The target is a C40 family peptidase from Flavobacterium, or possibly one domain of it: MKKIFFIFISLLFINLLQAQNSVNNFDIADLYDGEVETLLNKSYKDSLQKAKKANKKDVFAFFKKNKKELKKIEFDNLIEDIDLFLVNNKIIDSAKSYLGTPYRYGGMSMNGIDCSALILNAFQKNNYELPRTSFAQSKLGKKIKKNKADIGDLIFFKTTRRNIVSHVGIVVENRNGSIMFIHASSSRGVTISSLDSETYFKKRFAKIKRIIG

The starting binder is a nanobody of 126 residues: QVQLQESGGGLVQAGGSLRLSCAASGRTFSIRATGWYRQAPGKEREFVATISRRGNTNYADSVKGRFTISRDNAKNTVYLQMNSLKPEDTAVYYCAASPRFPVYPPDFSEYKIDYWGQGTQVTVSS

Computed backbone of the complex, before any changes:
């Protein structure tokens, strides 16, 4: 009961922080060091995927509705996956603060930003140092298959004649292989694009990398 | 708010083995990666191994195949099993912890470590 109650209180607290627009100040580590009882089972990945599909405001409501599946999830693995999910969302929120910023080659600010500077700035704000160029960024992390892409993964493109990585974005959603990513577009500034709806990016897709975790 | 305590250092002959321990106390869930660094006299501190909370490991090339990092989450303890020790492994070994998840490759991402232990001496005689 105490560990189950603590899990529900922690998830409720996350939902309240979302409603108060305070997600960036929340660290699940501040709640976890208490004593907690584990209800985990082999289906924790299925429960995590269902929670990821819910919007942040409704995370607790989602788990409450799926109470049976929560009882089968190993507590430590669930908390770890929530912790990683929250870190990736903080990085994405940092990138989203640049939405509408014009594109500028070599730019690093709200006055103009390029593709790899957006990534660098979003990660650096969250205490992750990345290299300045999309080519160097593409050397980091683990290669991820397109259908396995998840929020926070970096997506890379070859957009020049040189046949090397030259463009980068951050995955913000993957709905059954339909990938949405935030990036600094040379024509649209910082925007969210669909990999499958935009032939330009679909044809120039290079790889997906998971940097954190 | 995190304290790290190393143990298990000592003197050993070349080819021998030692097992280092790093016990963490305080706000231990805030630690997302734990690792080992070493510093020989007159040299810069260098990366040895790291382990995430989930158990993903990374090693410096100089120790791959000889050293194994592991963790016991129930004890908040990380271990470094050092086999086939060489005189060039002689150093002070530091436990290190970070609130950041590991980045691959770890030698690119490790430029800021938030918590350090006091170090333990490992001496490998020829």
């Amino acid at each position: 009961m105490k560990k189950i109650f603590f899990i529900f209180i922690s998830l409720l607290f996350i939902n309240l922080l979302q409603a108060q627009n305070s997600v960036n100040n929340f660290d699940i580590a501040d709640l976890y060091d208490g004593e907690v009882e584990t209800l985990l089972n082999k289906s924790y990945k299925d429960s995590l995927q269902k929670a990821k599909k819910a919007n942040k405001k409704d995370v607790f409501a989602f788990f409450k509705k799926n109470k049976k599946e929560l009882k089968k999830i190993e507590f430590d693995n669930l908390i770890e996956d929530i912790d990683l999910f929250l870190v990736n969302n903080k990085i994405i929120d940092s990138a989203k603060s640049y939405l509408g910023t014009p594109y500028r080659y070599g730019g690093m600010s709200m006055n103009g930003i390029d593709c790899s500077a957006l990534i660098l700035n979003a990660f650096q704000k969250n205490n992750y140092e990345l290299p300045r160029t999309s080519f160097a960024q593409s050397k980091l992390g683990k290669k991820i298959k397109k259908n396995k892409a998840d929020i926070g993964d970096l997506i890379f493109f070859k957009t020049t004649r040189r046949n090397i990585v030259s463009h980068v974005g951050i995955v913000v959603e993957n709905r059954n292989g339909s990938i949405m990513f935030i990036h600094a577009s040379s024509s649209r500034g910082v925007t969210i694009s669909s990999l499958d709806s935009e032939t330009y990016f679909k044809k120039r897709f290079a790889k997906i990398k998971r940097i954190i975790g | 708010q995190v304290q790290l305590q190393e143990s298990g250092g000592g003197l050993v002959q070349a080819g021998g083995s030692l097992r280092l321990s790093c016990a963490a106390s305080g706000r231990t869930f805030s630690i997302r990666a734990t690792g080992w660094y070493r510093q020989a006299p007159g040299k810069e501190r260098e990366f040895v191994a790291t382990i995430s909370r989930r158990g993903n490991t990374n090693y410096a090339d100089s120790v791959k195949g000889r050293f194994t990092i592991s963790r016991d989450n129930a004890k908040n303890t990380v271990y470094l099993q050092m086999n086939s020790l060489k005189p060039e492994d002689t150093a002070v070994y530091y436990c290190a912890a970070s609130p950041r998840f590991p980045v691959y490759p770890p030698d690119f991402s490790e430029y800021k470590i938030d918590y350090w232990g006091q170090g333990t001496q490992v001496t490998v005689s020829s």

The site includes an acidic helical stretch of the target around E80, D81 and D83, a loop around Y128, and a patch where G141 and K142 lie near the C-terminal residues R210 to G213. The nanobody's CDR1 and CDR2 loops face the acidic stretch, while CDR3 reaches across all three areas. Numbering runs sequentially along each chain and follows no antibody scheme. Every structure and binding effect here is computed, not measured. Each step modifies the running best, initially the starting binder.

Binder R27 in CDR1 forms a salt bridge with target D30, and V103 in CDR3 rests against target Y128. Does R27S+V103I retain, exceed or fall short of the running best's binding? It is predicted to roughly retain it, and the starting binder stays. S27 has no lasting contact, while I103 still meets Y128. The bridge to D30 therefore seems dispensable, unless the isoleucine offsets its loss.

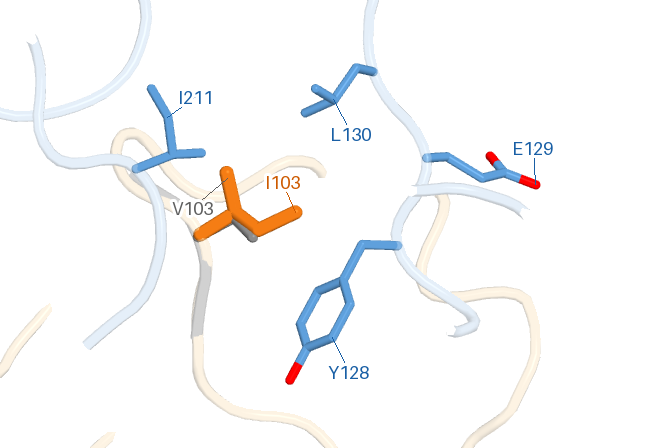
V103I is shown with the old side chain gray, the new one orange, and target Y128, E129, L130 and I211 blue. Only one of the repeated predictions is pictured each time, with dashes for its possible hydrogen bonds; the discussion ignores those that don't recur across predictions.

In CDR1, R32 pairs with target D27 and D83. In CDR3, R100 hydrogen-bonds to the backbone of target N127 and lies against it and Y128. Is R32K+R100Q better, worse or the same? Predicted binding is better, and this becomes the running best. K32 concentrates on D83, and Q100 keeps the arginine's contacts. The binder shifts: its R53 trades target D83 for D76, its R54 adds a bridge to target E80, and its F101 also reaches E80. The new seating may suit the acidic helix, but neither replacement can be credited alone.

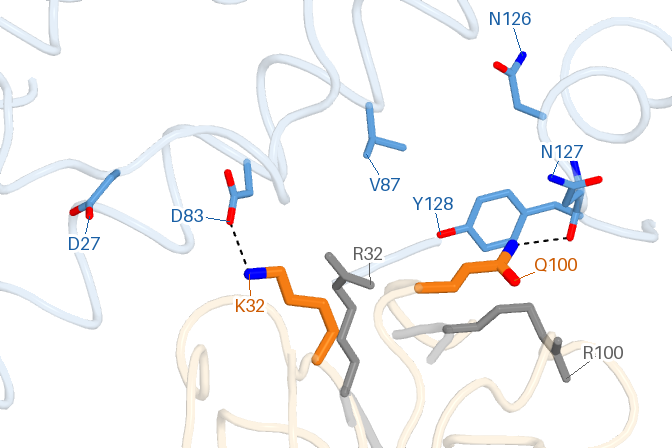
R32K+R100Q appears with target D27, D83, N127 and Y128.

Binder K32 now bridges to target D83, and R54 in CDR2 to target E80 and D81. Does K32N+R54V cost us anything? Yes, predicted binding drops sharply. The variant cannot be placed reliably, so its contacts are unknown. Removing positive charges opposite an acidic surface is the likely cause.

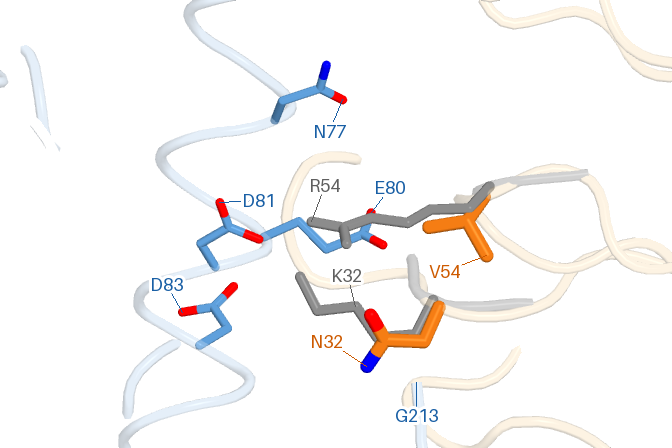
K32N+R54V is overlaid on the earlier pose, near target E80, D81 and D83.

Consider Y111R, at a CDR3 tyrosine with no persistent target contact in the running best. Does it raise, lower or preserve binding? It raises predicted binding and is carried forward. R111 forms a salt bridge with target E129, a charge pairing that tyrosine cannot offer and a plausible source of the gain. Binder Y104 also gains contact with target I211, while Q100 sits less closely against target N127.

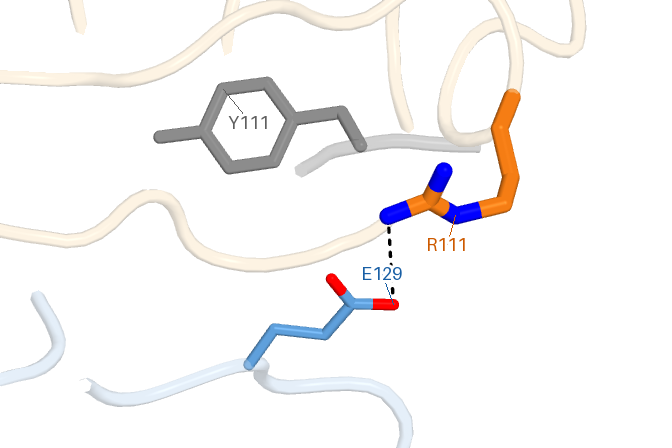
Y111R is shown beside target E129, with the old binder laid onto the new pose.

K32D puts an aspartate where the binder's lysine pairs with target D83. Does it improve complementarity? No, modelled binding worsens greatly, and no dependable binding arrangement emerges. A negative side chain facing D83 would probably turn attraction into repulsion. Because this replacement comes alone, it ties the loss directly to position 32.

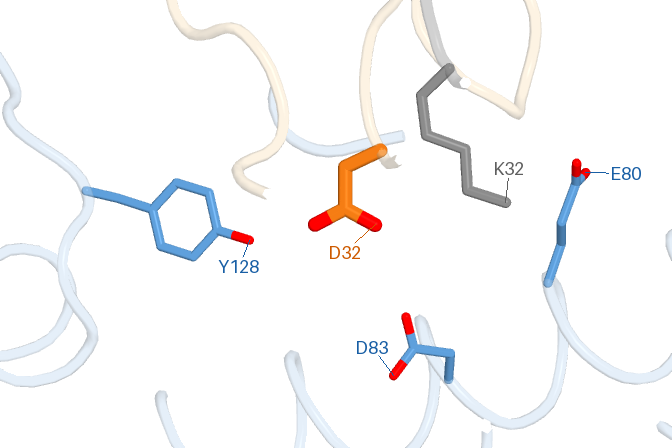
K32D is drawn with target E80, D83 and Y128.

Binder N58 in CDR2 has no regular partner. Y104 in CDR3 makes backbone hydrogen bonds with target G141 and I211, and nestles among G141, K142 and R210 to G213. How does N58Y+Y104I alter the interaction? The predicted interaction is much diminished. Y58 finds no partner either, and I104 keeps the backbone bonds but fits against G141 alone. Isoleucine probably cannot cover the patch as a ring does, although Y58 may share the blame.

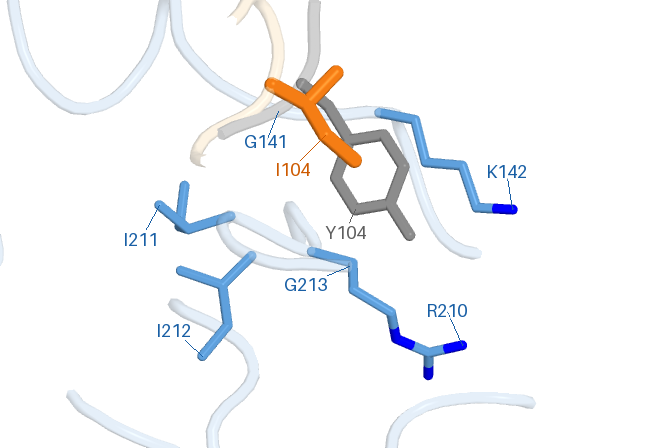
Y104I is shown among target G141, K142 and R210 to G213.

T28 in CDR1 grazes target K72, and P102 in CDR3 shares a backbone hydrogen bond with target G213. Does T28N+P102V match, exceed or fall short of the running best? It falls far short in predicted binding. N28 makes no stable contact, and V102 only brushes target I211. The binder moves and, despite some new contacts, loses the bridge from R54 to target E80 and the hydrogen bond from F101 to target Y128. Proline's rigidity may help position CDR3, though this pair does not isolate it.

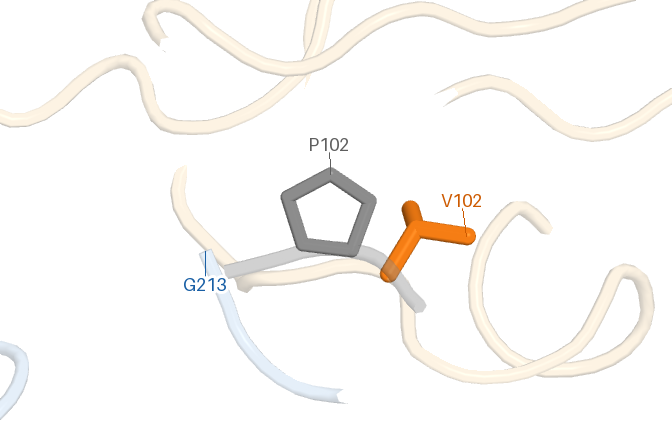
P102V appears beside target G213.

In CDR2, R53 bridges to target D76 and E80, and R54 to target E80 and D81. Is R53K+R54W better, worse or the same for binding? It is predicted to be far worse, with no trustworthy placement on the target. Lysine keeps a charge but has less reach, while tryptophan swaps charge for bulk. Either could disrupt the salt bridges.

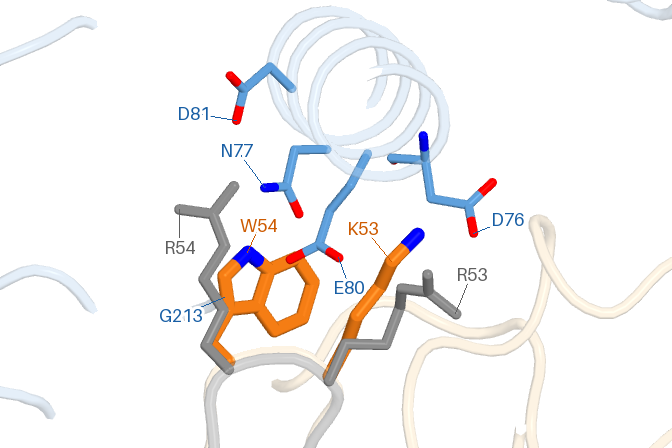
R53K+R54W is overlaid on the earlier pose, near target D76, E80 and D81.

R54N+Y104F changes the arginine paired with target E80 and D81, and the tyrosine covering the target's C-terminal patch. Is there any cost? Yes, predicted binding is weaker, and the running best stands. N54 merely skims target E80 and G213, whereas F104 keeps the tyrosine's contacts. The missing salt bridges are thus the likelier explanation.

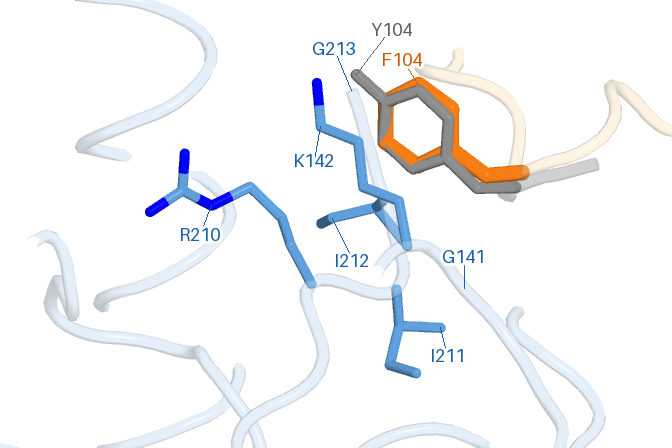
Y104F is drawn with target G141, K142 and R210 to G213.

Consider P102H, at the proline whose backbone bonds to target G213. Does it raise, lower or preserve binding? It lowers predicted binding steeply. H102 keeps that bond, but binder Y104 loses its close fit against target R210 and I211. This suggests that proline matters by shaping the loop that presents the ring at 104.

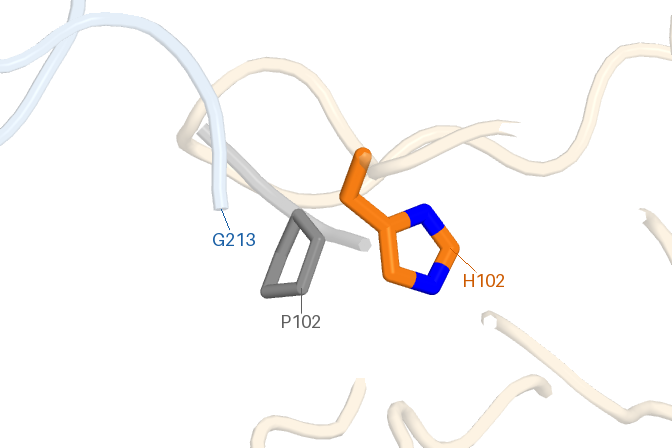
P102H is shown next to target G213.

Binder V103 touches target Y128 and I211, and Y104 spans the target's G141, K142 and C-terminus. Does V103F+Y104F improve complementarity? Yes, predicted binding improves, making this the running best. F103 extends its contacts to target L130 and I212. F104 covers the same patch as the tyrosine, though without the backbone hydrogen bonds. A larger side chain filling hydrophobic space at 103 is a plausible reason, but the gain belongs to the pair.

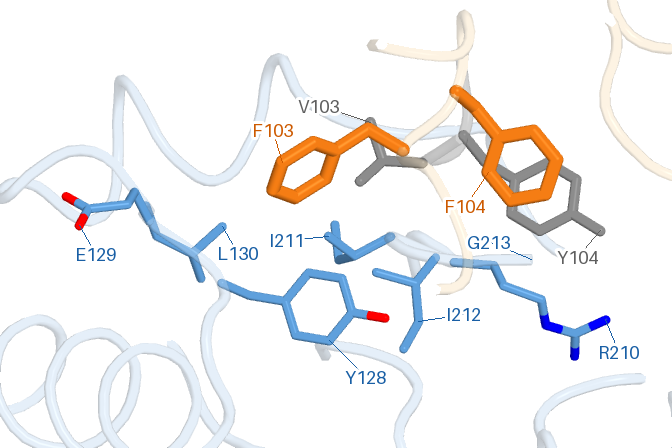
V103F+Y104F appears with target Y128, L130 and R210 to G213.

Binder F103 now lies against target Y128, L130, I211 and I212, while P106 in CDR3 has no consistent contact. What does F103V+P106S do to the interaction? It greatly diminishes it in the prediction. V103 gives up L130 and I212, S106 remains unengaged, and binder F104 loses touch with target R210 and I211. Both a smaller hydrophobic surface and a looser loop could contribute.

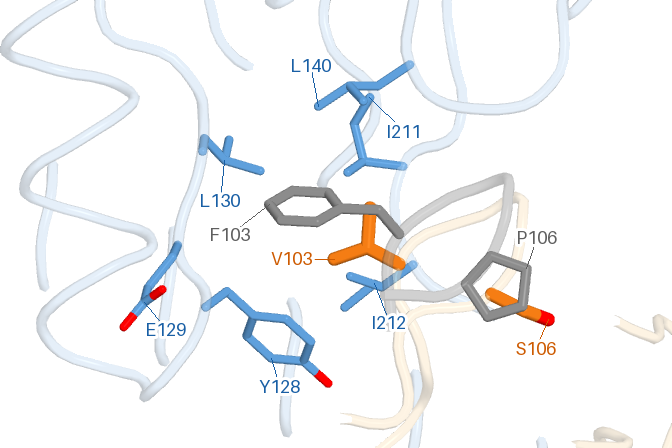
F103V+P106S is drawn with target Y128, L130, L140, I211 and I212.

Binder Q100 hydrogen-bonds to the backbone of target N127 and leans on Y128. Does Q100G retain, exceed or fall short of the running best's binding? It is predicted to fall far short. G100 holds neither contact, the binder shifts, and its F103 parts from target I211. Glycine probably both removes an anchor and makes CDR3 more flexible.

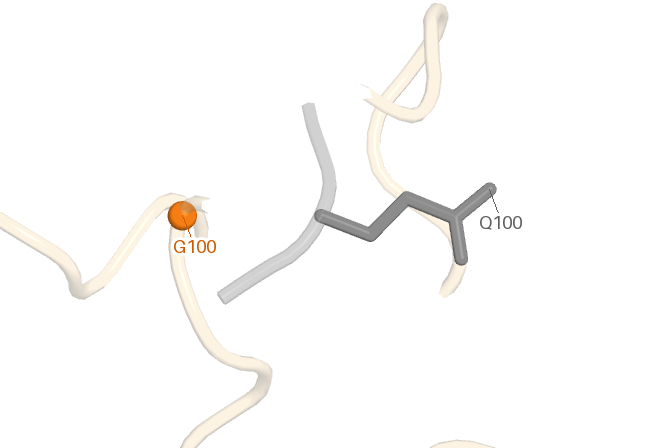
Q100G is shown with the old binder laid onto the new pose.

Binder P102 bonds to the backbone of target G213, and F104 covers the adjoining patch. Is P102R+F104R better, worse or the same? Predicted binding is far worse, and the complex is too uncertain to read contacts from. Flexible, charged arginines are probably poor substitutes for a rigid proline and a flat ring, especially near the target's positive K142 and R210.

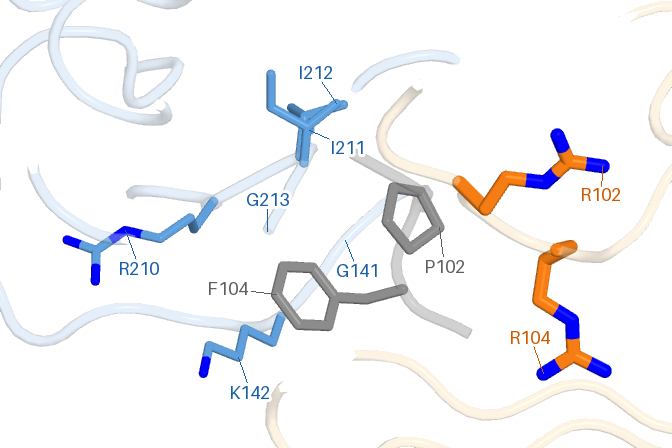
P102R+F104R is overlaid on the earlier pose, near target G141, K142 and R210 to G213.

P102I+F104T places uncharged, branched side chains at those same contacts with the target's C-terminus. Does it cost us binding? Yes, the predicted loss is large, and the binder finds no convincing position. Since no charge is added, losing the proline, the ring or both may be enough to explain this step and the previous one.

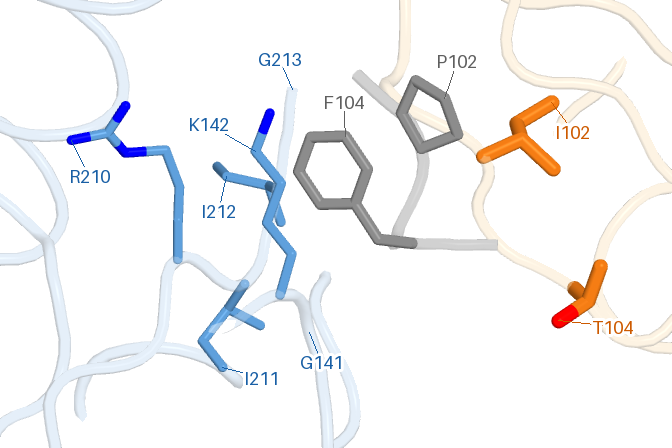
P102I+F104T is laid onto the earlier pose, beside target G141, K142 and R210 to G213.

Consider T28V, at a CDR1 threonine with no sustained target contact in the running best. Does it raise, lower or preserve binding? It roughly preserves predicted binding, and the running best stays. V28 is likewise unengaged, so exchanging a hydroxyl for a methyl group probably matters little here.

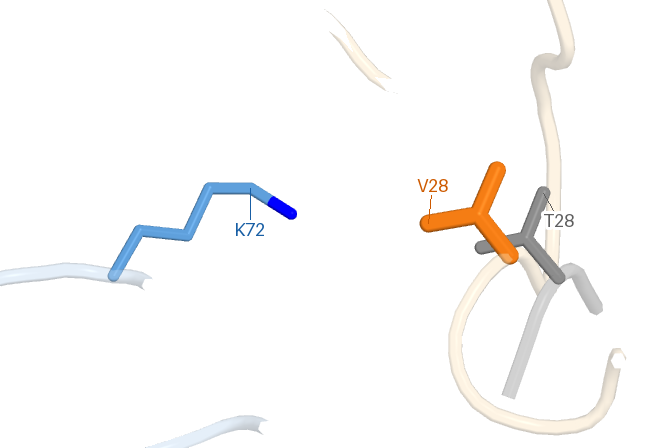
T28V is shown with target K72.

The best design overall carries R32K+R100Q+V103F+Y104F+Y111R and ranks far above the start in predicted binding: QVQLQESGGGLVQAGGSLRLSCAASGRTFSIKATGWYRQAPGKEREFVATISRRGNTNYADSVKGRFTISRDNAKNTVYLQMNSLKPEDTAVYYCAASPQFPFFPPDFSERKIDYWGQGTQVTVSS

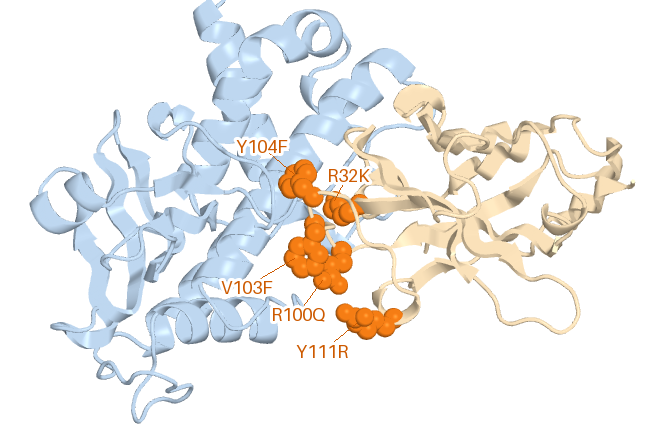
The whole final complex shows the target in pale blue and the binder in pale orange, with side chains that differ from the start as orange spheres.

Against this target, the predictions favor positive side chains opposite the acidic helix: binder K32 for target D83, R53 for target E80, and R54 for target E80 and D81. Binder F29 adds a hydrophobic contact with target I79. Arginine is also favored over tyrosine at binder position 111, although its bridge to target E129 is not among the final model's steady contacts.

In CDR3, they favor a polar anchor followed by aromatic rings around a proline. Q100 holds the backbone of target N127, F101 lies along the helix at target L84 and V87, and P102 meets target G213 while apparently setting the loop's shape. F103 covers target Y128, L130, I211 and I212, and a ring at 104, phenylalanine in the best design, spans the C-terminal patch.

Binder positions 27 and 28 appear more forgiving, at least of serine and valine respectively. The predictions argue against reversing the charge at 32, stripping positive charge from CDR2, putting glycine at 100, replacing P102, or giving up the rings at 103 and 104, though the evidence on CDR2 and the rings comes only from paired replacements.